The target is a bacterial bacteriocin-protection protein: MMKVSKTLSKTLLMAKRDQWRAWLAKNHKTEKKVWLIYFKKHARKASIAYEDSVEEALCFGWIDSLIRRLDDDQYARLFTPRIDHKNWSEMNKKRIAKLIQEGRMTAAGLAKASYLIEDNHAAAKKGRSLTVPDYMRQALLANRRALKNFNNLAPSYQRHYIGWITSAKKEETRQKRLAEAIGLLTRNLKLGLK

The starting design is an 85-residue minibinder: MGFEIMKKGLSEEEIKKLRSVWINELELHIEVLKEIIEETGEEEIQDLTFPFDDGLYELPVRAPKSQLKRVLEAFKKEVEELKSQ

Here is the predicted structure of the unmutated complex.
Amino acid sequence: MMKVSKTLSKTLLMAKRDQWRAWLAKNHKTEKKVWLIYFKKHARKASIAYEDSVEEALCFGWIDSLIRRLDDDQYARLFTPRIDHKNWSEMNKKRIAKLIQEGRMTAAGLAKASYLIEDNHAAAKKGRSLTVPDYMRQALLANRRALKNFNNLAPSYQRHYIGWITSAKKEETRQKRLAEAIGLLTRNLKLGLK
Amino acid sequence: MGFEIMKKGLSEEEIKKLRSVWINELELHIEVLKEIIEETGEEEIQDLTFPFDDGLYELPVRAPKSQLKRVLEAFKKEVEELKSQ
């Protein structure tokens, strides 16, 4: 554990994922926030990978937020307990599903995620509302005509494209579907029967 | 300004959800910014990035204490505006 700064904000350098998990296990109920230090690649010093740090925080019902650049070699991210159970980002929903499947979630994390599980079940009963994943968003941004035509589709047709692309289990299939979708969208066409 | 950009192309229900998330993020940013301001020397420059919408929108702020105080007030006003919608 690194020293607390004179300004009373707790700041930690965690070289390994397990060190961060251990800190969370001990402190997640009593601490209000903590800064984690990350070294940039050129600094050649060990620090926890960002994705690993976010995943462990979610396991205990914590989230990342504010980024603070400290100098040319390092930055810090703030982690706090999550207060709002209802408004999960799509990225965090995916992370939580993965962590549950891997058996890494703690009771504290599951308590914060219980609303999410129930909300997804209700959505499945009514037909799914899907957000645009980052890889699909980037492909659309790279093709302005497809992006314009996608944005002009009624939401149900947007969800059809999103659902078809995201349901692919293999990356090769997903990339083929994405390429086909871009082609259809460029021609202002709906997905049709898939 | 960031919220207006990120709501483009969303349904009314998706906008309500984004607004709620955005308000929660702002309230956390306000709490943390107050502490950073308190620990910042008068001429010290802070280099901060405030993420929104799971990092899809980022607001960089590189500023001394006096400007950080103005950012804090702007965040507070934005919370009030968003809650009124």

The site centers on a target strand running through Ser65, Leu66, Ile67, Arg68 and Arg69. The binder pairs its first strand with it, while its second helix lies across the neighboring sheet, between target Lys33 and the target loop around Asp84 and Asn87. All structures and outcomes here are computed, with binding judged from models of the complex rather than measured. Each variant is compared with the parent sequence, the best design up to that point.

## Phenylalanine 50 to arginine

Is the p.Phe50Arg variant predicted to bind more strongly than the parent sequence, or more weakly? Far more weakly. In the binder's first strand, Phe50 rests against target Leu66; with arginine there, no reliable binding arrangement emerges. A charged group is probably a poor substitute for an aromatic ring on this hydrophobic surface. Phe50 stays.

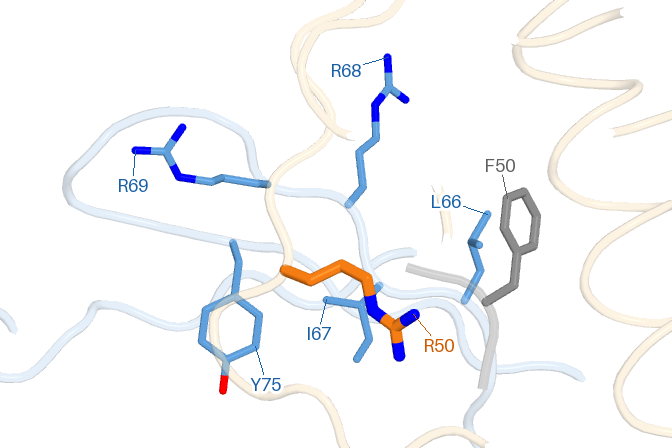
The p.Phe50Arg replacement, with the old side chain gray, the new one orange, and target Leu66, Ile67, Arg68, Arg69 and Tyr75 blue. Throughout, dashed lines are the polar contacts of just the one model drawn; the text follows the consensus of the predictions, so the two can differ.

## Threonine 49 to tryptophan

What affinity change is expected from p.Thr49Trp? A decrease. Binder Thr49 forms a backbone hydrogen bond with target Ile67 and lies against it. Tryptophan preserves both interactions, so these do not explain the loss, though the binder shifts, perhaps to accommodate the large ring. Threonine is retained.

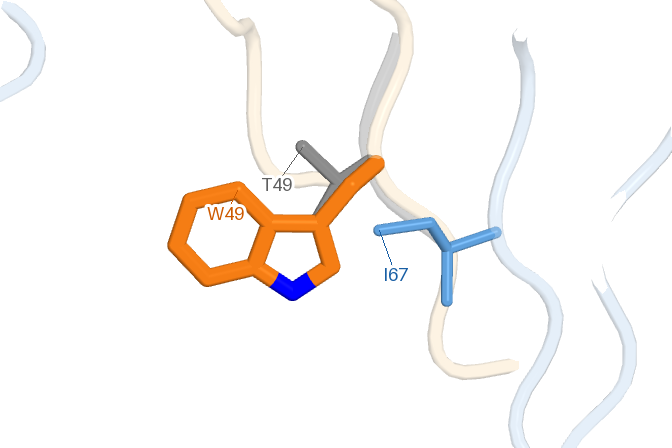
The p.Thr49Trp replacement beside target Ile67.

## Aspartate 47 to leucine

Is p.Asp47Leu likely to make the binder stickier? No, it is predicted to be less sticky. Asp47, in the binder's first strand, meets target Arg69 through backbone pairing, packing and a salt bridge. Leucine keeps the pairing and packing and reaches target Val4, but cannot form the bridge. The binder shifts and gains contacts near the target's N terminus, which apparently do not make up for the lost charge pair. Asp47 stays.

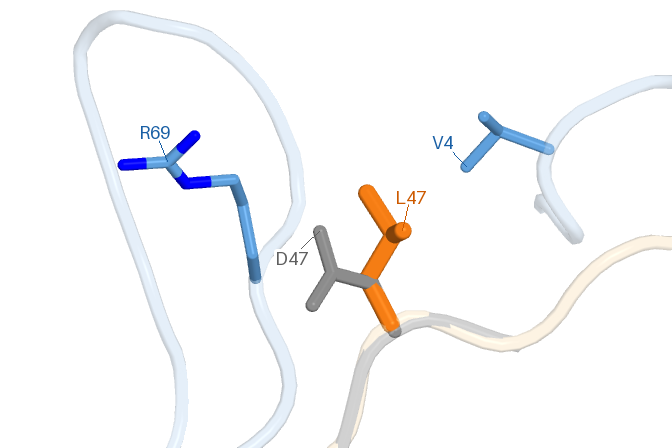
The p.Asp47Leu replacement with target Val4 and Arg69.

## Lysine 17 to glutamate

Should you worry that p.Lys17Glu might wreck binding? No, it is predicted to enhance it. Lys17, in the binder's second helix, sits near the similarly charged target Lys93. Glutamate removes that likely repulsion and accepts a hydrogen bond from the backbone of target Lys86. As the binder resettles, its Asp54 also gains a salt bridge with target Arg82, which may contribute. This variant becomes the parent sequence.

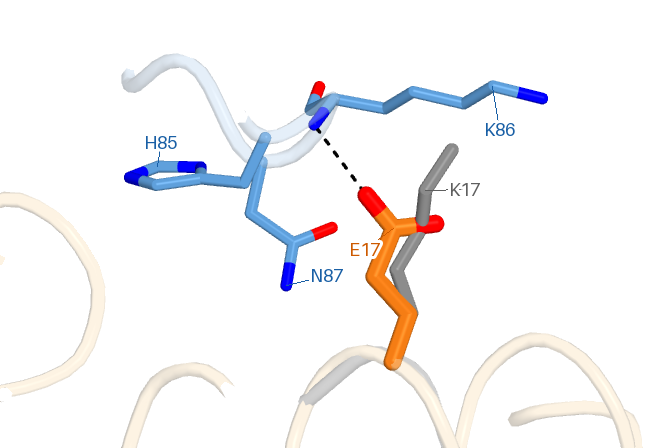
The p.Lys17Glu replacement with target His85, Lys86 and Asn87.

## Threonine 49 to isoleucine

Is p.Thr49Ile tolerated without loss of affinity? No, predicted affinity falls. Isoleucine is branched like threonine, keeps the interactions with target Ile67 and also touches target Arg69. However, the binder moves, and its Glu17 loses the hydrogen bond to target Lys86. The cost may therefore lie away from the replacement itself. The parent sequence stands.

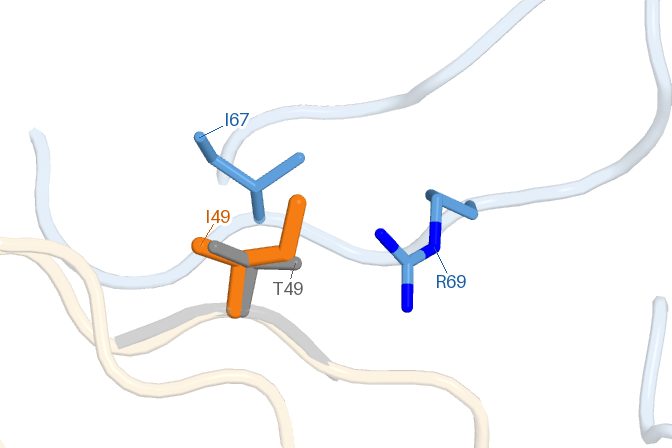
The p.Thr49Ile replacement with target Ile67 and Arg69.

## Leucine 59 to methionine

Does p.Leu59Met give a stronger binder or a weaker one? Neither; modelled binding is about equivalent. Position 59 lies in the binder's second strand, where neither hydrophobic side chain makes lasting contact with the target. Some contacts elsewhere come and go without a clear net effect, and Leu59 is kept.

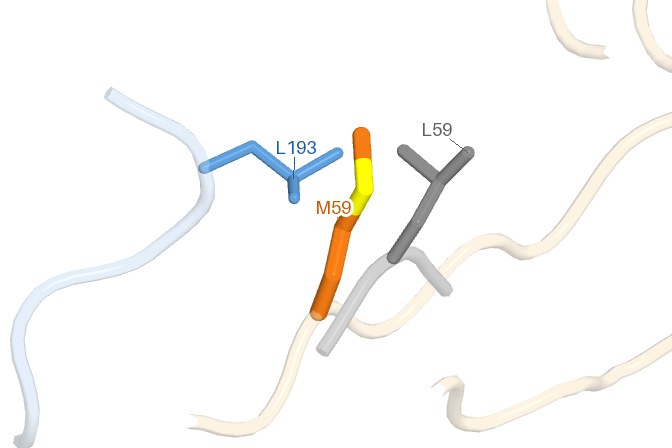
The p.Leu59Met replacement, shown with target Leu193.

## Threonine 49 to glutamate

What is the expected affinity change for p.Thr49Glu? A large decrease. Backbone pairing and packing with target Ile67 survive, but the binder shifts and its helix loses contacts with target Lys33, His85 and Lys86. Aromatic, aliphatic and acidic replacements all fall short here, suggesting that small, neutral, polar threonine helps seat the binder, although the local contacts do not show how. Thr49 remains.

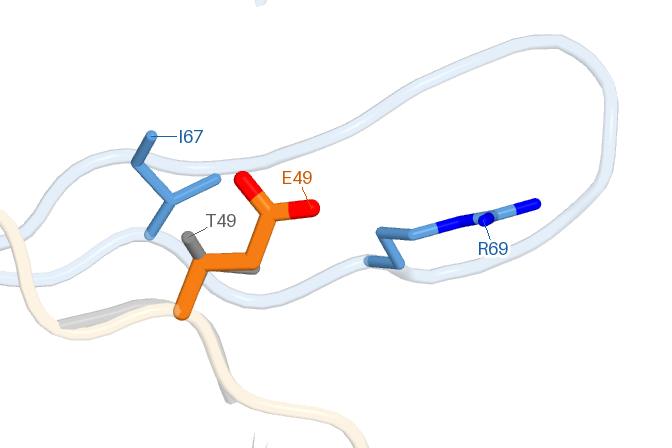
The p.Thr49Glu replacement with target Ile67 and Arg69.

## Proline 51 to leucine

Is p.Pro51Leu likely to make the binder cling more tightly? Yes, far more tightly, according to the prediction. Pro51, in the binder's first strand, touches target Ser65 and Leu66. Leucine lies against target Asp64, Ser65 and Ile67 and adds a backbone hydrogen bond with Ser65.

Proline has no backbone amide hydrogen to donate, so replacing it plausibly lets the strands pair further. The binder also shifts, bringing its Val21 and Glu25 against target Ile83. Leu51 joins Glu17 in the parent sequence.

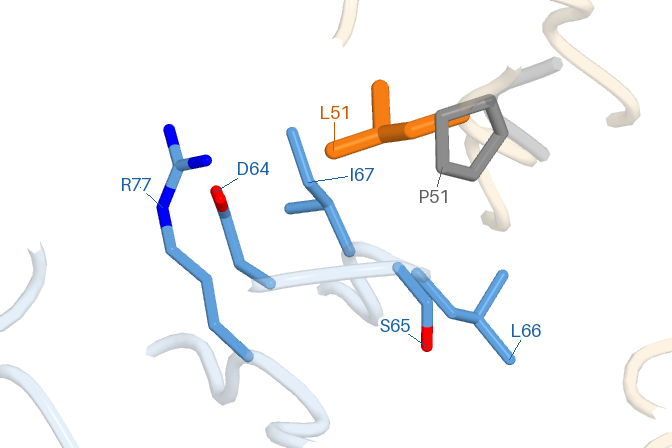
The p.Pro51Leu replacement with target Asp64, Ser65, Leu66, Ile67 and Arg77.

## Glutamate 35 to glutamine

Is there reason to fear that p.Glu35Gln harms binding? Yes, binding is predicted to worsen. Glu35, on the binder's second helix, forms a salt bridge with target Lys33. Glutamine is similar in size but neutral, and finds no stable partner, which suggests that the charge matters. The binder also shifts, loosening its contact with target Ile83 while touching target Arg128, Ser129 and Thr166. Glu35 stays.

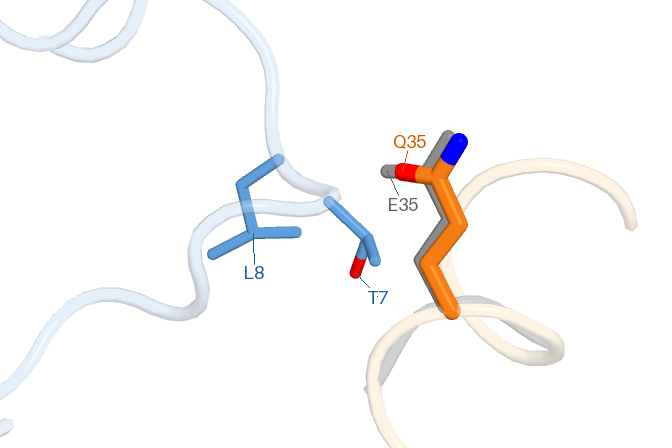
The p.Glu35Gln replacement with target Thr7 and Leu8.

## Glutamate 14 to histidine

Can the binder take p.Glu14His without losing affinity? Yes, computed affinity is essentially unchanged. Glu14, early in the binder's second helix, only grazes target Asn87, and histidine makes no persistent contact. There seems to be little to lose here, and the parent sequence keeps Glu14.

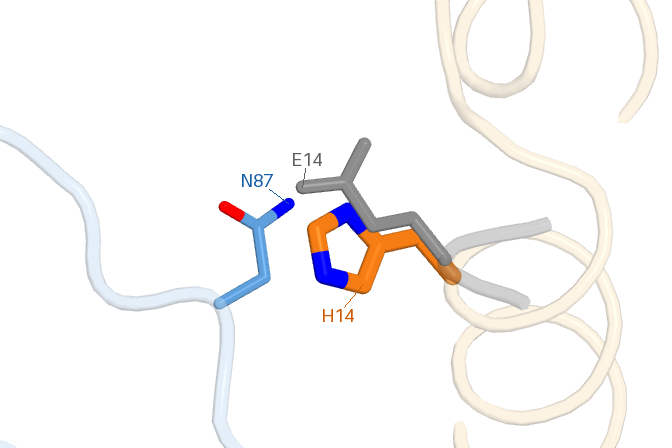
The p.Glu14His replacement with target Asn87.

## Leucine 51 to arginine

Which way does predicted affinity move with p.Leu51Arg? It stays about where it is. Like leucine, arginine contacts target Asp64, Ser65 and Ile67 and pairs with the Ser65 backbone. It adds a salt bridge and a hydrogen bond to Asp64, possibly offset by repulsion from nearby target Arg77. That such different side chains fare alike supports the idea that backbone pairing is their main advantage over proline. Leu51 is retained.

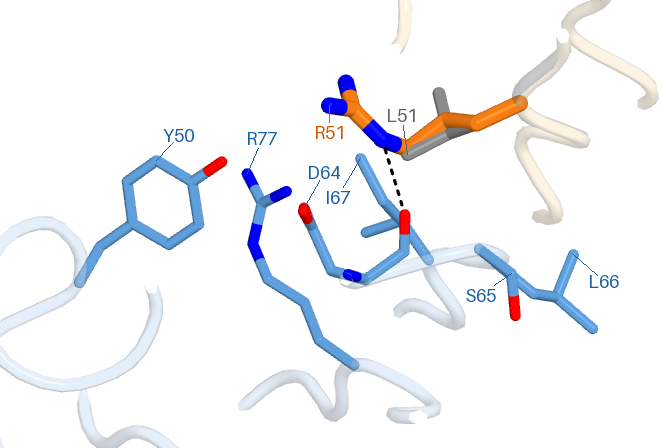
The p.Leu51Arg replacement with target residues including Asp64, Ser65, Ile67 and Arg77.

## Asparagine 24 to methionine

Which better describes p.Asn24Met, stronger or weaker than the parent sequence? Neither; the two are predicted to bind similarly. Asn24, on the binder's second helix, leans on target Ile83, and methionine does the same. A more hydrophobic side chain might seem a better match for isoleucine, but it finds no additional partner. Asn24 stays.

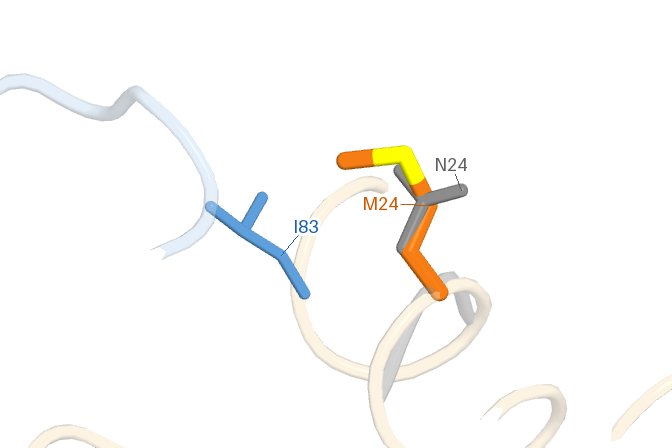
The p.Asn24Met replacement beside target Ile83.

## Threonine 40 to serine

What change in affinity is expected with p.Thr40Ser? None to speak of. The replacement removes a methyl group from a binder loop, and neither residue consistently touches the target. It is not carried forward.

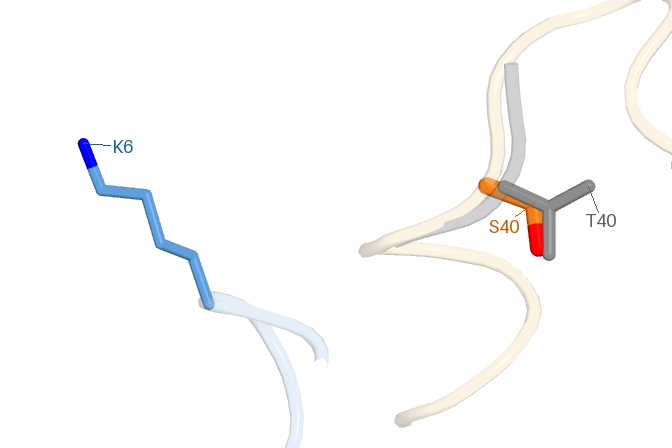
The p.Thr40Ser replacement, shown with target Lys6.

## Asparagine 24 to tryptophan

Is p.Asn24Trp likely to make the binder stickier? No, modelled binding is much the same. Tryptophan takes over the contact with target Ile83, while neighboring binder Glu25 loses its own. Together with the methionine result, this suggests that position 24 has room for bulk but gains little from it. The parent sequence is unchanged.

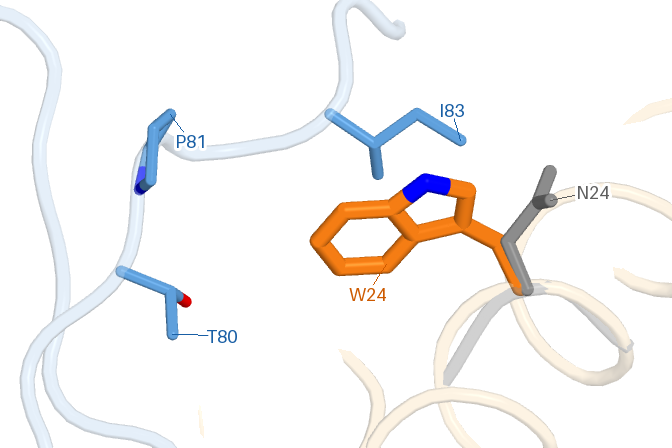
The p.Asn24Trp replacement with target Thr80, Pro81 and Ile83.

## Glutamate 39 to glutamine

Should you worry about p.Glu39Gln? No, it is predicted to leave binding largely alone. Glu39, at the end of the binder's second helix, forms a salt bridge with target Arg68, whereas glutamine merely brushes that residue and target Leu8. The bridge may be dispensable because binder Ile36, Gln46 and Leu48 also engage Arg68. With no clear gain, Glu39 stays.

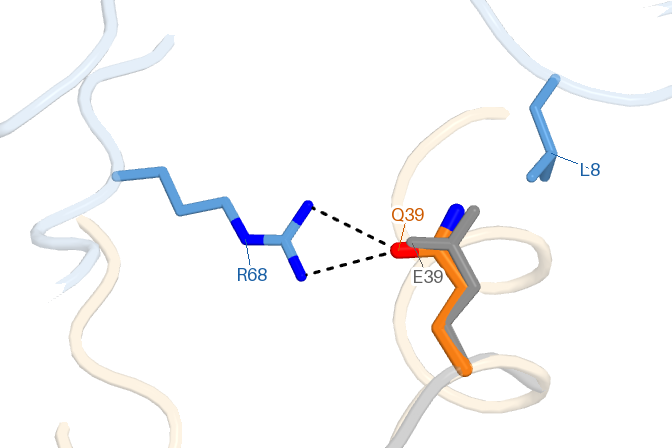
The p.Glu39Gln replacement with target Leu8 and Arg68.

## What the target asks of a binder

The best design overall, predicted to bind far better than the start and with a confidently modelled interface, is p.Lys17Glu + p.Pro51Leu: MGFEIMKKGLSEEEIKELRSVWINELELHIEVLKEIIEETGEEEIQDLTFLFDDGLYELPVRAPKSQLKRVLEAFKKEVEELKSQ

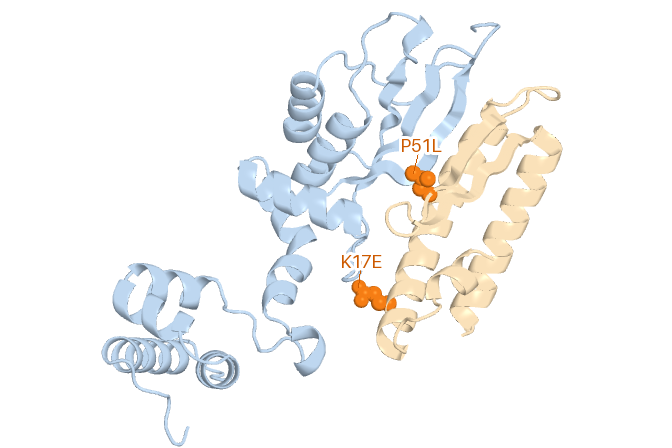
The final complex, with the target pale blue, the binder pale orange, and the side chains from p.Lys17Glu + p.Pro51Leu as orange spheres.

The predictions favor a binder strand whose positions 47, 49 and 51 pair with the backbone of target Arg69, Ile67 and Ser65, respectively. Along it they prefer aspartate at 47, threonine at 49, hydrophobic phenylalanine at 50 against target Leu66, and a backbone hydrogen-bond donor at 51, where leucine and arginine serve about equally.

On the binder's helix, they favor glutamate at 17, facing the target loop around Lys86, and at 35, opposite target Lys33. Binder Leu28, Val32 and Ile36 supply packing and Asp54 supplies polar contacts, though no variant tests them. Binder positions 14, 24, 39, 40 and 59 tolerate the replacements tried without benefiting.

In the binder, the predictions argue against proline at 51, lysine at 17, arginine at 50, larger or charged side chains at 49, and removing the negative charge at 35 or 47.